# Fitting a minibinder to a Streptomyces anti-sigma factor antagonist

How can a small protein cover a surface where leucines and valines lie among charged and polar groups? It has to bury the greasy side chains without stranding their polar neighbours away from water. That is the problem posed by this site on an anti-sigma factor antagonist from Streptomyces.

The target: MGTHHVTFGLRHRTMGDTLLLLPRGELDAWADQELFPRIADLLDRPGDPALSGVVVDLGAVTFLDAGGLRLLVRLRNRTCLSGTELRLARTPAKVRRVLRLSRLERTFTFLDEPRSPCDKASGRGVPA

The starting binder, 72 residues with three helices: MSSGYNLKNILEESIKREAEGWKFLAEEKPDNEFASKTFKEYDKLYDEYLKTGKIDKKQKEVIKNWKKAFKQ

A model of the two together, with the target as the first chain:
């Protein structure tokens, strides 16, 4: 039983076939250690047959380091293995900047943006 | 001598966990040279901390620069 200061939290709810994850606070190595198993359990619930997506709402995240980056990457890997789409929502500018500086920005899909401007069928797409 | 039991443990654990995080990220994306370079920097800081119990001014700047980028 480890000792540490808890500076993070997680709320969640299922909305249709999408799991919404609302982490808050400082996402660091301790957050990765504590939150990932909880999220993995939510993804593996036997009574939930049809999750097609996971959205991580980052709006309440106040800090992100390598541990928090690892948490997000592990979630992406887990959802990729199961064919579930992972998207990031309400990403604060400072979190987006950390993703960019760490060369991980293109690893994630952002809910408020198309993954590629050409991939979204929004009336802008021209087949190349 | 060490009034900062919590401070020393926090610093050691923070450097160790940061190195482990960057190692993971470098292994996940081998083409991410930023992650592998950053891992090597923190790994070296951890090794030097284990040997001396201290982190000098230059090494503290590496840590501060990352945190500065996040805080703006």
């Amino acid at each position: 039983m480890g000792t540490h200061h808890v500076t993070f939290g997680l709320r969640h709810r299922t909305m249709g076939d999408t799991l919404l994850l609302l982490p808050r606070g400082e996402l660091d190595a301790w957050a990765d250690q504590e939150l990932f198993p909880r999220i993995a359990d939510l993804l593996d619930r036997p009574g939930d047959p049809a999750l097609s997506g996971v959205v991580v709402d980052l709006g309440a995240v106040t800090f992100l380091d390598a541990g928090g980056l690892r948490l997000l990457v592990r979630l992406r890997n887990r959802t990729c293995l199961s064919g579930t789409e992972l998207r990031l929502a309400r990403t604060p500018a400072k979190v987006r900047r950390v993703l960019r500086l760490s060369r991980l920005e293109r690893t994630f899909t952002f809910l408020d943006e198309p993954r590629s401007p050409c991939d979204k069928a929004s009336g802008r797409g021209v087949p190349a | 001598m060490s009034s900062g039991y919590n401070l020393k443990n926090i610093l050691e654990e923070s450097i160790k966990r940061e190195a482990e995080g960057w190692k993971f990220l470098a292994e996940e994306k081998p083409d991410n040279e930023f992650a592998s370079k950053t891992f090597k920097e923190y790994d070296k800081l951890y090794d030097e901390y284990l040997k001396t119990g201290k982190i000098d001014k230059k090494q503290k700047e590496v840590i501060k620069n990352w945190k500065k980028a996040f805080k703006q």

None of these binders has been made or tested; all structures and binding effects are predictions. Each mutant is built from and compared with the parent sequence, the best design up to that point.

## G21I

The binder's Gly21, in helix 1, just grazes target Ala66 and Arg70. Is G21I a gain, a loss or a wash?

A predicted loss, so glycine stays. The mutant cannot be placed reliably on the target. A branched side chain may disturb how closely the helix can approach.

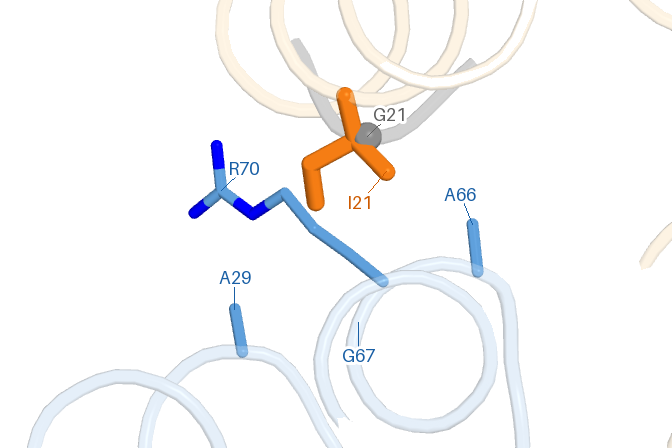
G21I near target Ala29, Ala66, Gly67 and Arg70, with the old residue gray, the new orange and the target's residues blue. The close-ups each come from a single predicted structure, whose polar contacts are dashed; the discussion ignores those that don't recur across predictions.

## N32V

Binder Asn32, in the loop after helix 1, hydrogen-bonds to the backbone of target Ser102 and rests against Arg103. Does N32V make a better or a worse binder?

A far worse one, by prediction, and asparagine is retained. No dependable bound arrangement emerges. Valine's side chain cannot form hydrogen bonds, so the loop probably loses an anchor.

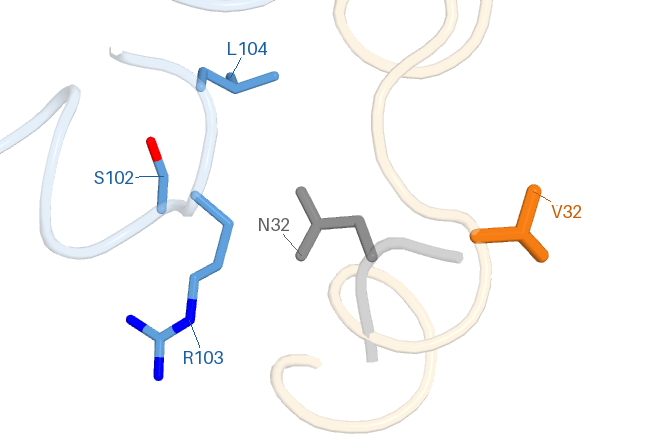
N32V overlaid on the parent's pose, beside target Ser102, Arg103 and Leu104.

## A69L

Binder Ala69, in helix 3, hydrogen-bonds through its backbone to target Arg97. Would A69L improve, impair or maintain binding?

It is expected to improve it, and joins the parent sequence. Leu69 meets target Leu101, while binder Trp66 gains contact with target Phe63 and a hydrogen bond to the Leu64 backbone. The longer nonpolar side chain may seat helix 3 more snugly.

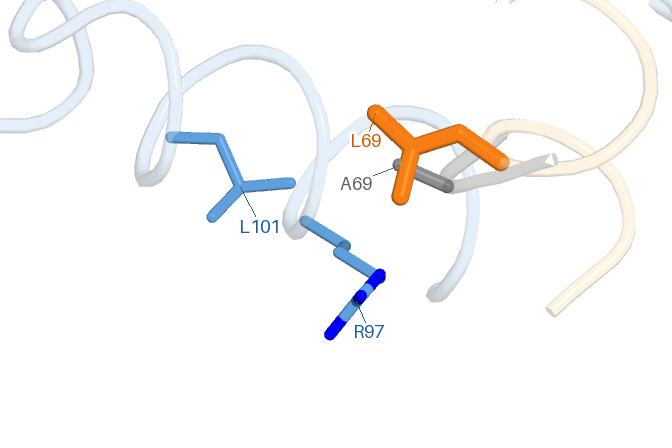
A69L beside target Arg97 and Leu101.

## G21I with Leu69 present

Binder Gly21 now lightly brushes target Ala66. In this setting, does G21I come out as a gain, a loss or a wash?

A large computed loss, and it is dropped. Again the binding geometry is uncertain, which suggests that Leu69 cannot offset bulk at this point on helix 1.

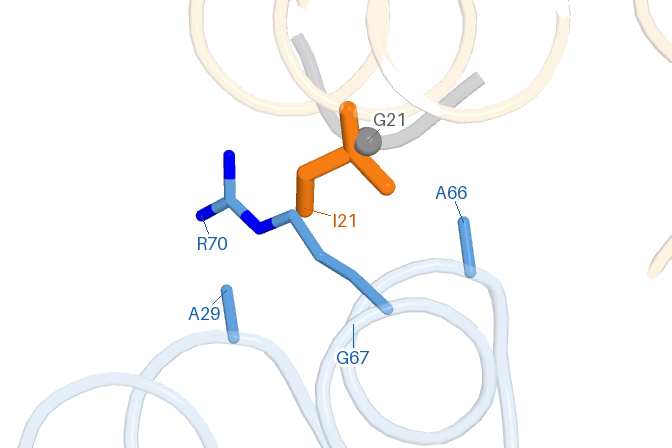
G21I among target Ala29, Ala66, Gly67 and Arg70.

## W66Y and L69A

In binder helix 3, Trp66 touches target Phe63, Asp65 and Val98 and hydrogen-bonds to the Leu64 backbone; binder Leu69 touches target Leu101. Is the binder better or worse with W66Y and L69A?

Far worse in the prediction, so neither is kept. The mutant has no trustworthy placement. Alanine undoes the earlier gain, and tyrosine may not reproduce the indole's shape and hydrogen bond, but their shares of the loss cannot be separated.

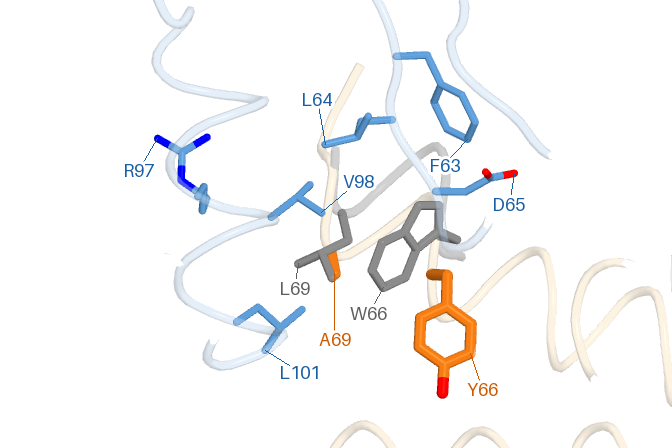
W66Y and L69A with target Phe63, Leu64, Asp65, Arg97, Val98 and Leu101.

## Y5I and G21L

In binder helix 1, Tyr5 skims the target's Met1, Gly2 and Thr3, and Gly21 skims target Ala66. Should Y5I with G21L strengthen, weaken or preserve binding?

The pair is predicted to weaken it greatly and is discarded. No clear docking arrangement appears. Leucine may cause the same trouble as isoleucine at position 21, though Y5I could contribute.

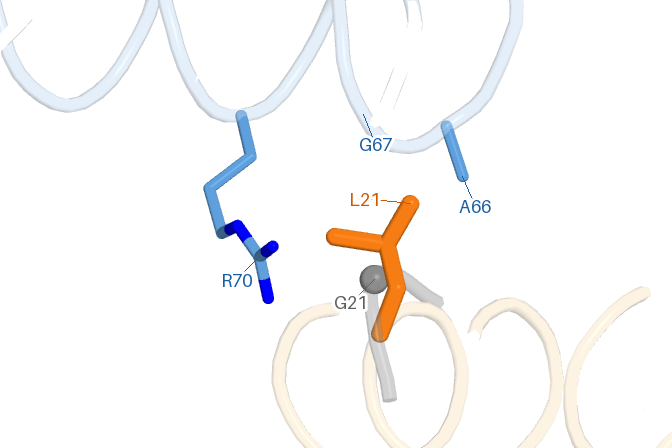
G21L superimposed on the parent's pose, near target Ala66, Gly67 and Arg70.

## K29F

Binder Lys29, in the loop after helix 1, makes only glancing contact with target Arg103, Leu104 and Thr107. What about K29F: gain, loss or wash?

A large predicted gain, carried into the parent sequence. Phe29 lies against target Val73, Leu104 and Thr107. Its ring probably covers this mostly nonpolar patch better than a flexible, charged lysine does.

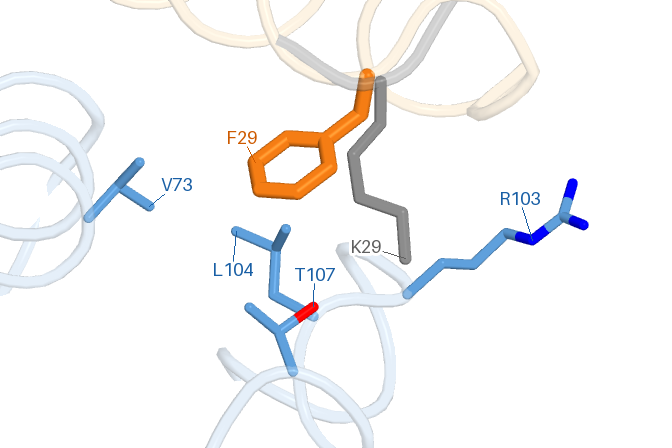
K29F with target Val73, Arg103, Leu104 and Thr107.

## L45I and E48N

Binder Leu45 and Glu48, in helix 2, have no lasting contact with the target. Do L45I and E48N yield a better or a worse binder?

A better one, as modelled, and both enter the parent sequence. Neither new residue engages the target. Elsewhere, binder Leu69 picks up target Val98, and binder Phe70 leaves target Thr62. The contacts do not clearly explain the gain, and neither substitution can be credited alone.

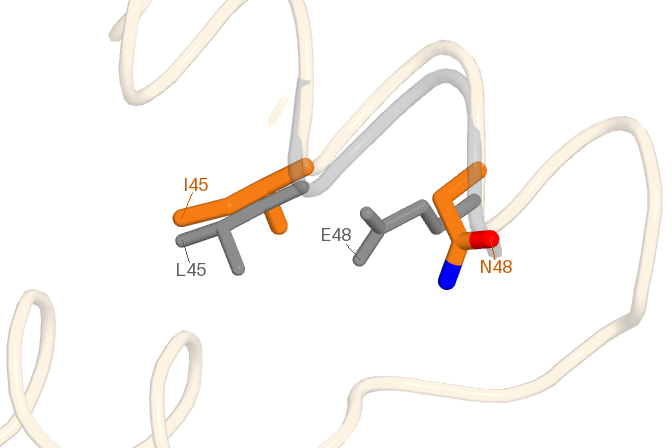
L45I and E48N, with no target residue close enough to draw.

## E18Y

Binder Glu18, in helix 1, touches target Ala66 and hydrogen-bonds to its backbone, while lying against the similarly charged Asp65. Does E18Y improve, impair or maintain binding?

It severely impairs predicted binding, so glutamate stays. Tyr18 touches only target Asp65. Binder Asn32, Trp66 and Leu69 also lose target Arg103, Phe63 and Val98, respectively. Glutamate's fit and hydrogen bond apparently outweigh any charge repulsion.

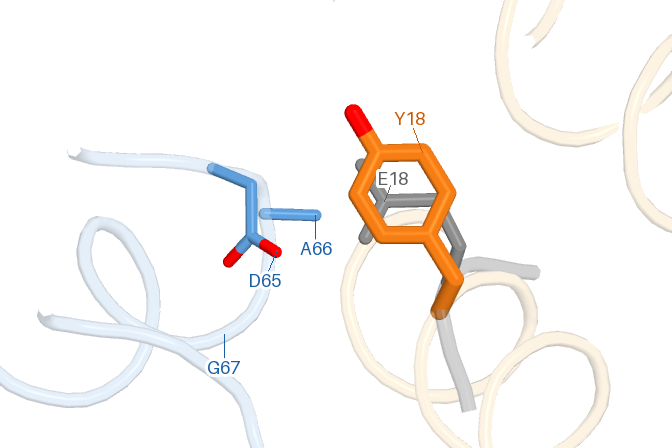
E18Y beside target Asp65, Ala66 and Gly67.

## E18Y and G21I

Binder Glu18 contacts target Asp65 and Ala66, while binder Gly21 grazes target Ala66 and Arg70. Do E18Y and G21I add up to a gain, a loss or a wash?

A large modelled loss, and neither is adopted. Tyr18 touches target Ala29, Asp65 and Ala66, hydrogen-bonding to Asp65 and the Ala29 backbone. Ile21 meets target Ala29, Ala66, Gly67 and Arg70, and binder Phe70 gains target Asp65. However, binder Glu13 loses target Trp30, and binder Trp22 loses target Leu69 and Ser102. The added bulk seems to create contacts by displacing more valuable ones.

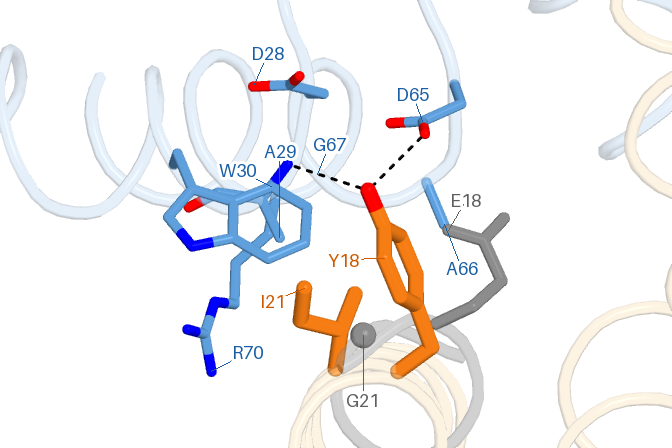
E18Y and G21I with target Ala29, Trp30, Asp65, Ala66, Gly67 and Arg70.

## S3L and E18Y

Binder Ser3, early in helix 1, has no persistent target contact, whereas Glu18 sits against target Asp65 and Ala66. Would S3L with E18Y leave the binder better or worse?

Much worse, the prediction says, so the parent sequence stands. Leu3 finds no partner, and Tyr18 scarcely reaches target Asp65 and Ala66. Binder Phe70 regains target Thr62, but binder Leu69 loses target Val98. E18Y could account for the result, given its effect alone.

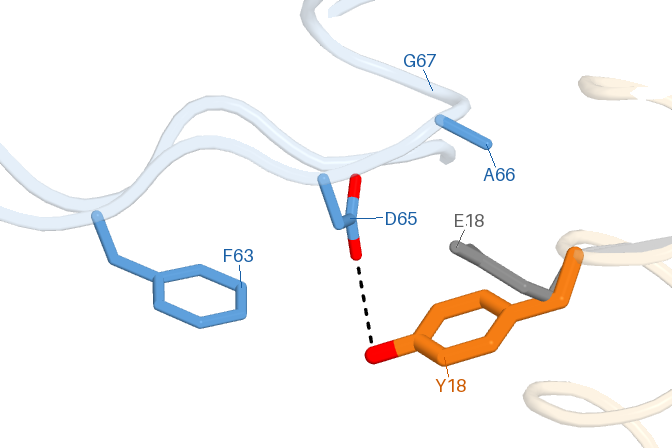
E18Y near target Phe63, Asp65, Ala66 and Gly67.

## S36L

Binder Ser36, in helix 2, does not consistently touch the target. Is S36L likely to help, harm or maintain binding?

Computed binding stays about the same, and serine remains. Leu36 makes no lasting contact either, so its extra nonpolar surface presumably goes unused.

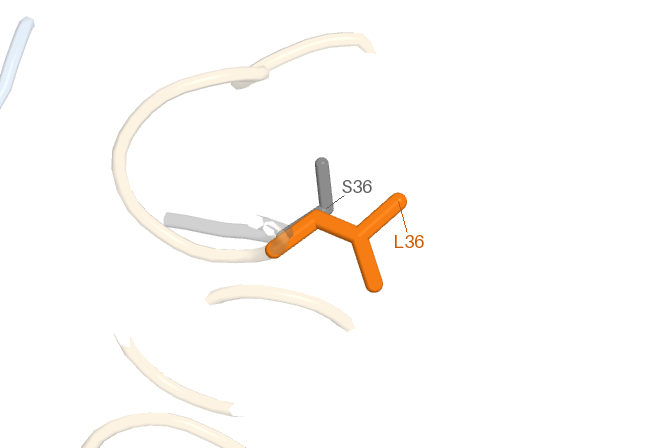
S36L, with no target residue near enough to show.

## W22Y

Binder Trp22, in helix 1, nestles against target Ala66, Leu69 and Ser102. Gain, loss or wash for W22Y?

A large predicted loss, so tryptophan is kept. Tyr22 holds only target Ala66. Binder Glu18 no longer rests against that alanine, and binder Trp66 loses target Phe63 and its hydrogen bond to Leu64. New contacts from binder Leu25 to target Leu104 and binder Gln72 to target Lys94 do not compensate. The smaller ring probably cannot span this patch, letting the interface shift.

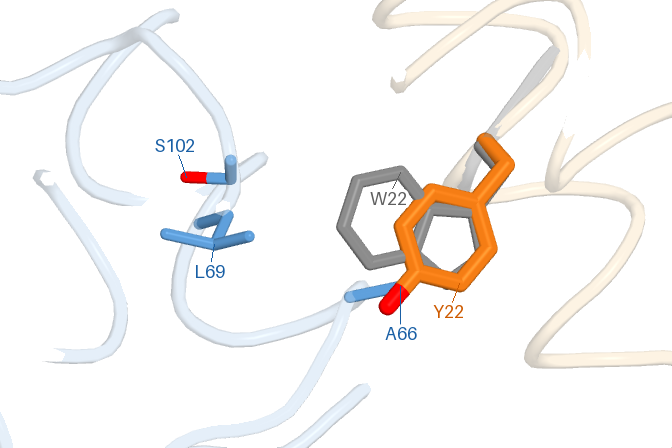
W22Y with target Ala66, Leu69 and Ser102.

## F29L

The binder's loop residue Phe29 covers target Val73, Leu104 and Thr107. Does F29L give a better or a worse binder?

A worse one, as computed, and phenylalanine stays. Leu29 reaches only target Leu104, while binder Glu13 and Asn32 lose target Trp30 and Arg103, respectively. Being nonpolar seems insufficient here without the ring's breadth.

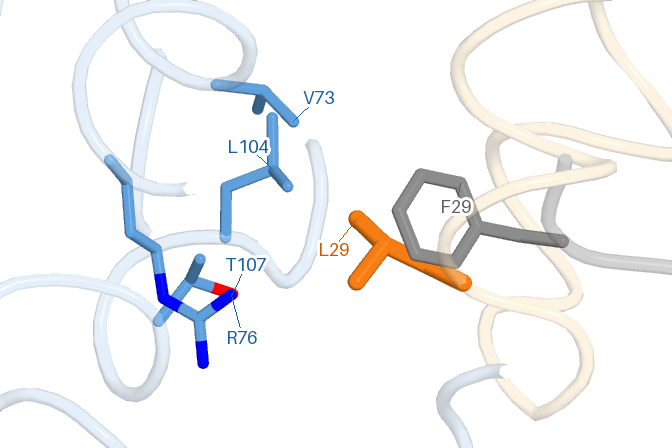
F29L with target Val73, Arg76, Leu104 and Thr107.

## E33K

Binder Glu33, in helix 2, brushes target Arg103. Does the charge reversal E33K improve, impair or maintain binding?

It is expected to roughly maintain it, and is not carried forward. Lys33 touches target Arg103 just as faintly, suggesting that the pairing is too loose for charge to matter much.

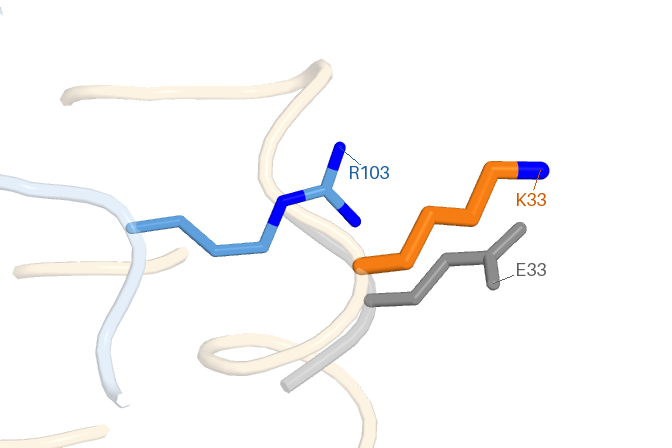
E33K beside target Arg103.

## K71S

Binder Lys71, in the tail after helix 3, has no stable partner on the target. Is K71S a gain, a loss or a wash?

A predicted wash, leaving the parent sequence unchanged. Ser71 also lacks a partner, so this side chain probably contributes little to the interface.

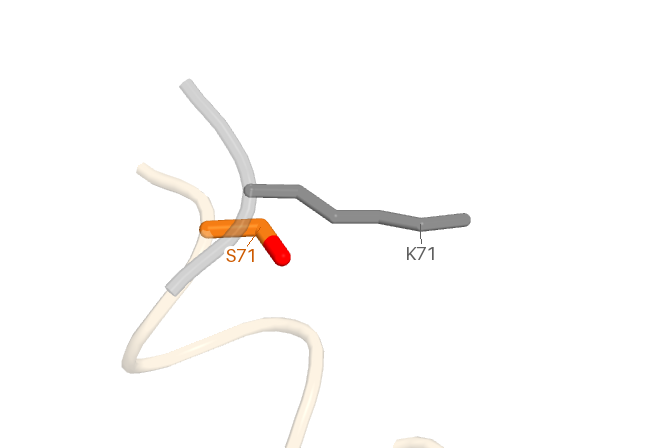
K71S, with no target residue within drawing range.

## Which design comes out ahead?

The best carries K29F, L45I, E48N and A69L. It is predicted to bind far better than the starting design, with a confidently modelled interface.

Its sequence: MSSGYNLKNILEESIKREAEGWKFLAEEFPDNEFASKTFKEYDKIYDNYLKTGKIDKKQKEVIKNWKKLFKQ

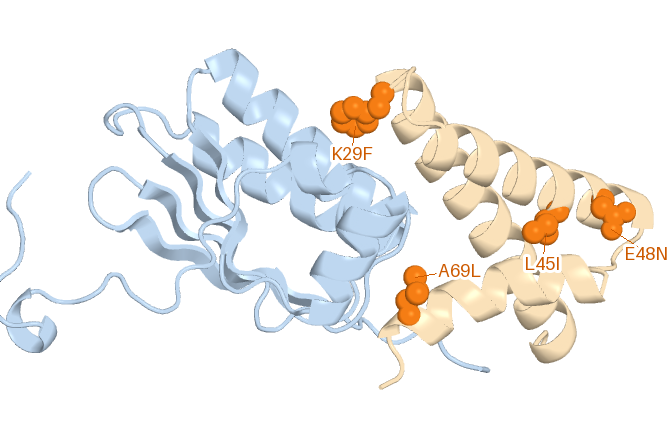
The whole final complex, with the target pale blue, the binder pale orange and side chains that differ from the start as orange spheres.

## What does this target want from a binder?

The predictions favor large nonpolar side chains over the target's greasy patches: binder Trp22 on target Ala66 and Leu69, binder Phe29 on target Val73 and Leu104, and binder Leu69 on target Val98 and Leu101. Binder Trp66, never changed alone, spans target Phe63 and Val98. The binder's Phe24, Leu25, Phe34 and Phe70 extend this surface, though no mutant tests them.

They also favor polar side chains that hydrogen-bond to the target's backbone: binder Glu18 to target Ala66, despite the nearby negative charge, and binder Asn32 to target Ser102. Binder positions 33, 36 and 71 tolerate the substitutions tried.

In the binder, the predictions argue against bulk in place of Gly21, tyrosine at 18, valine at 32, and smaller side chains at 22 or 29. Added bulk appears to pay where it reaches nonpolar target surface without displacing the existing anchors.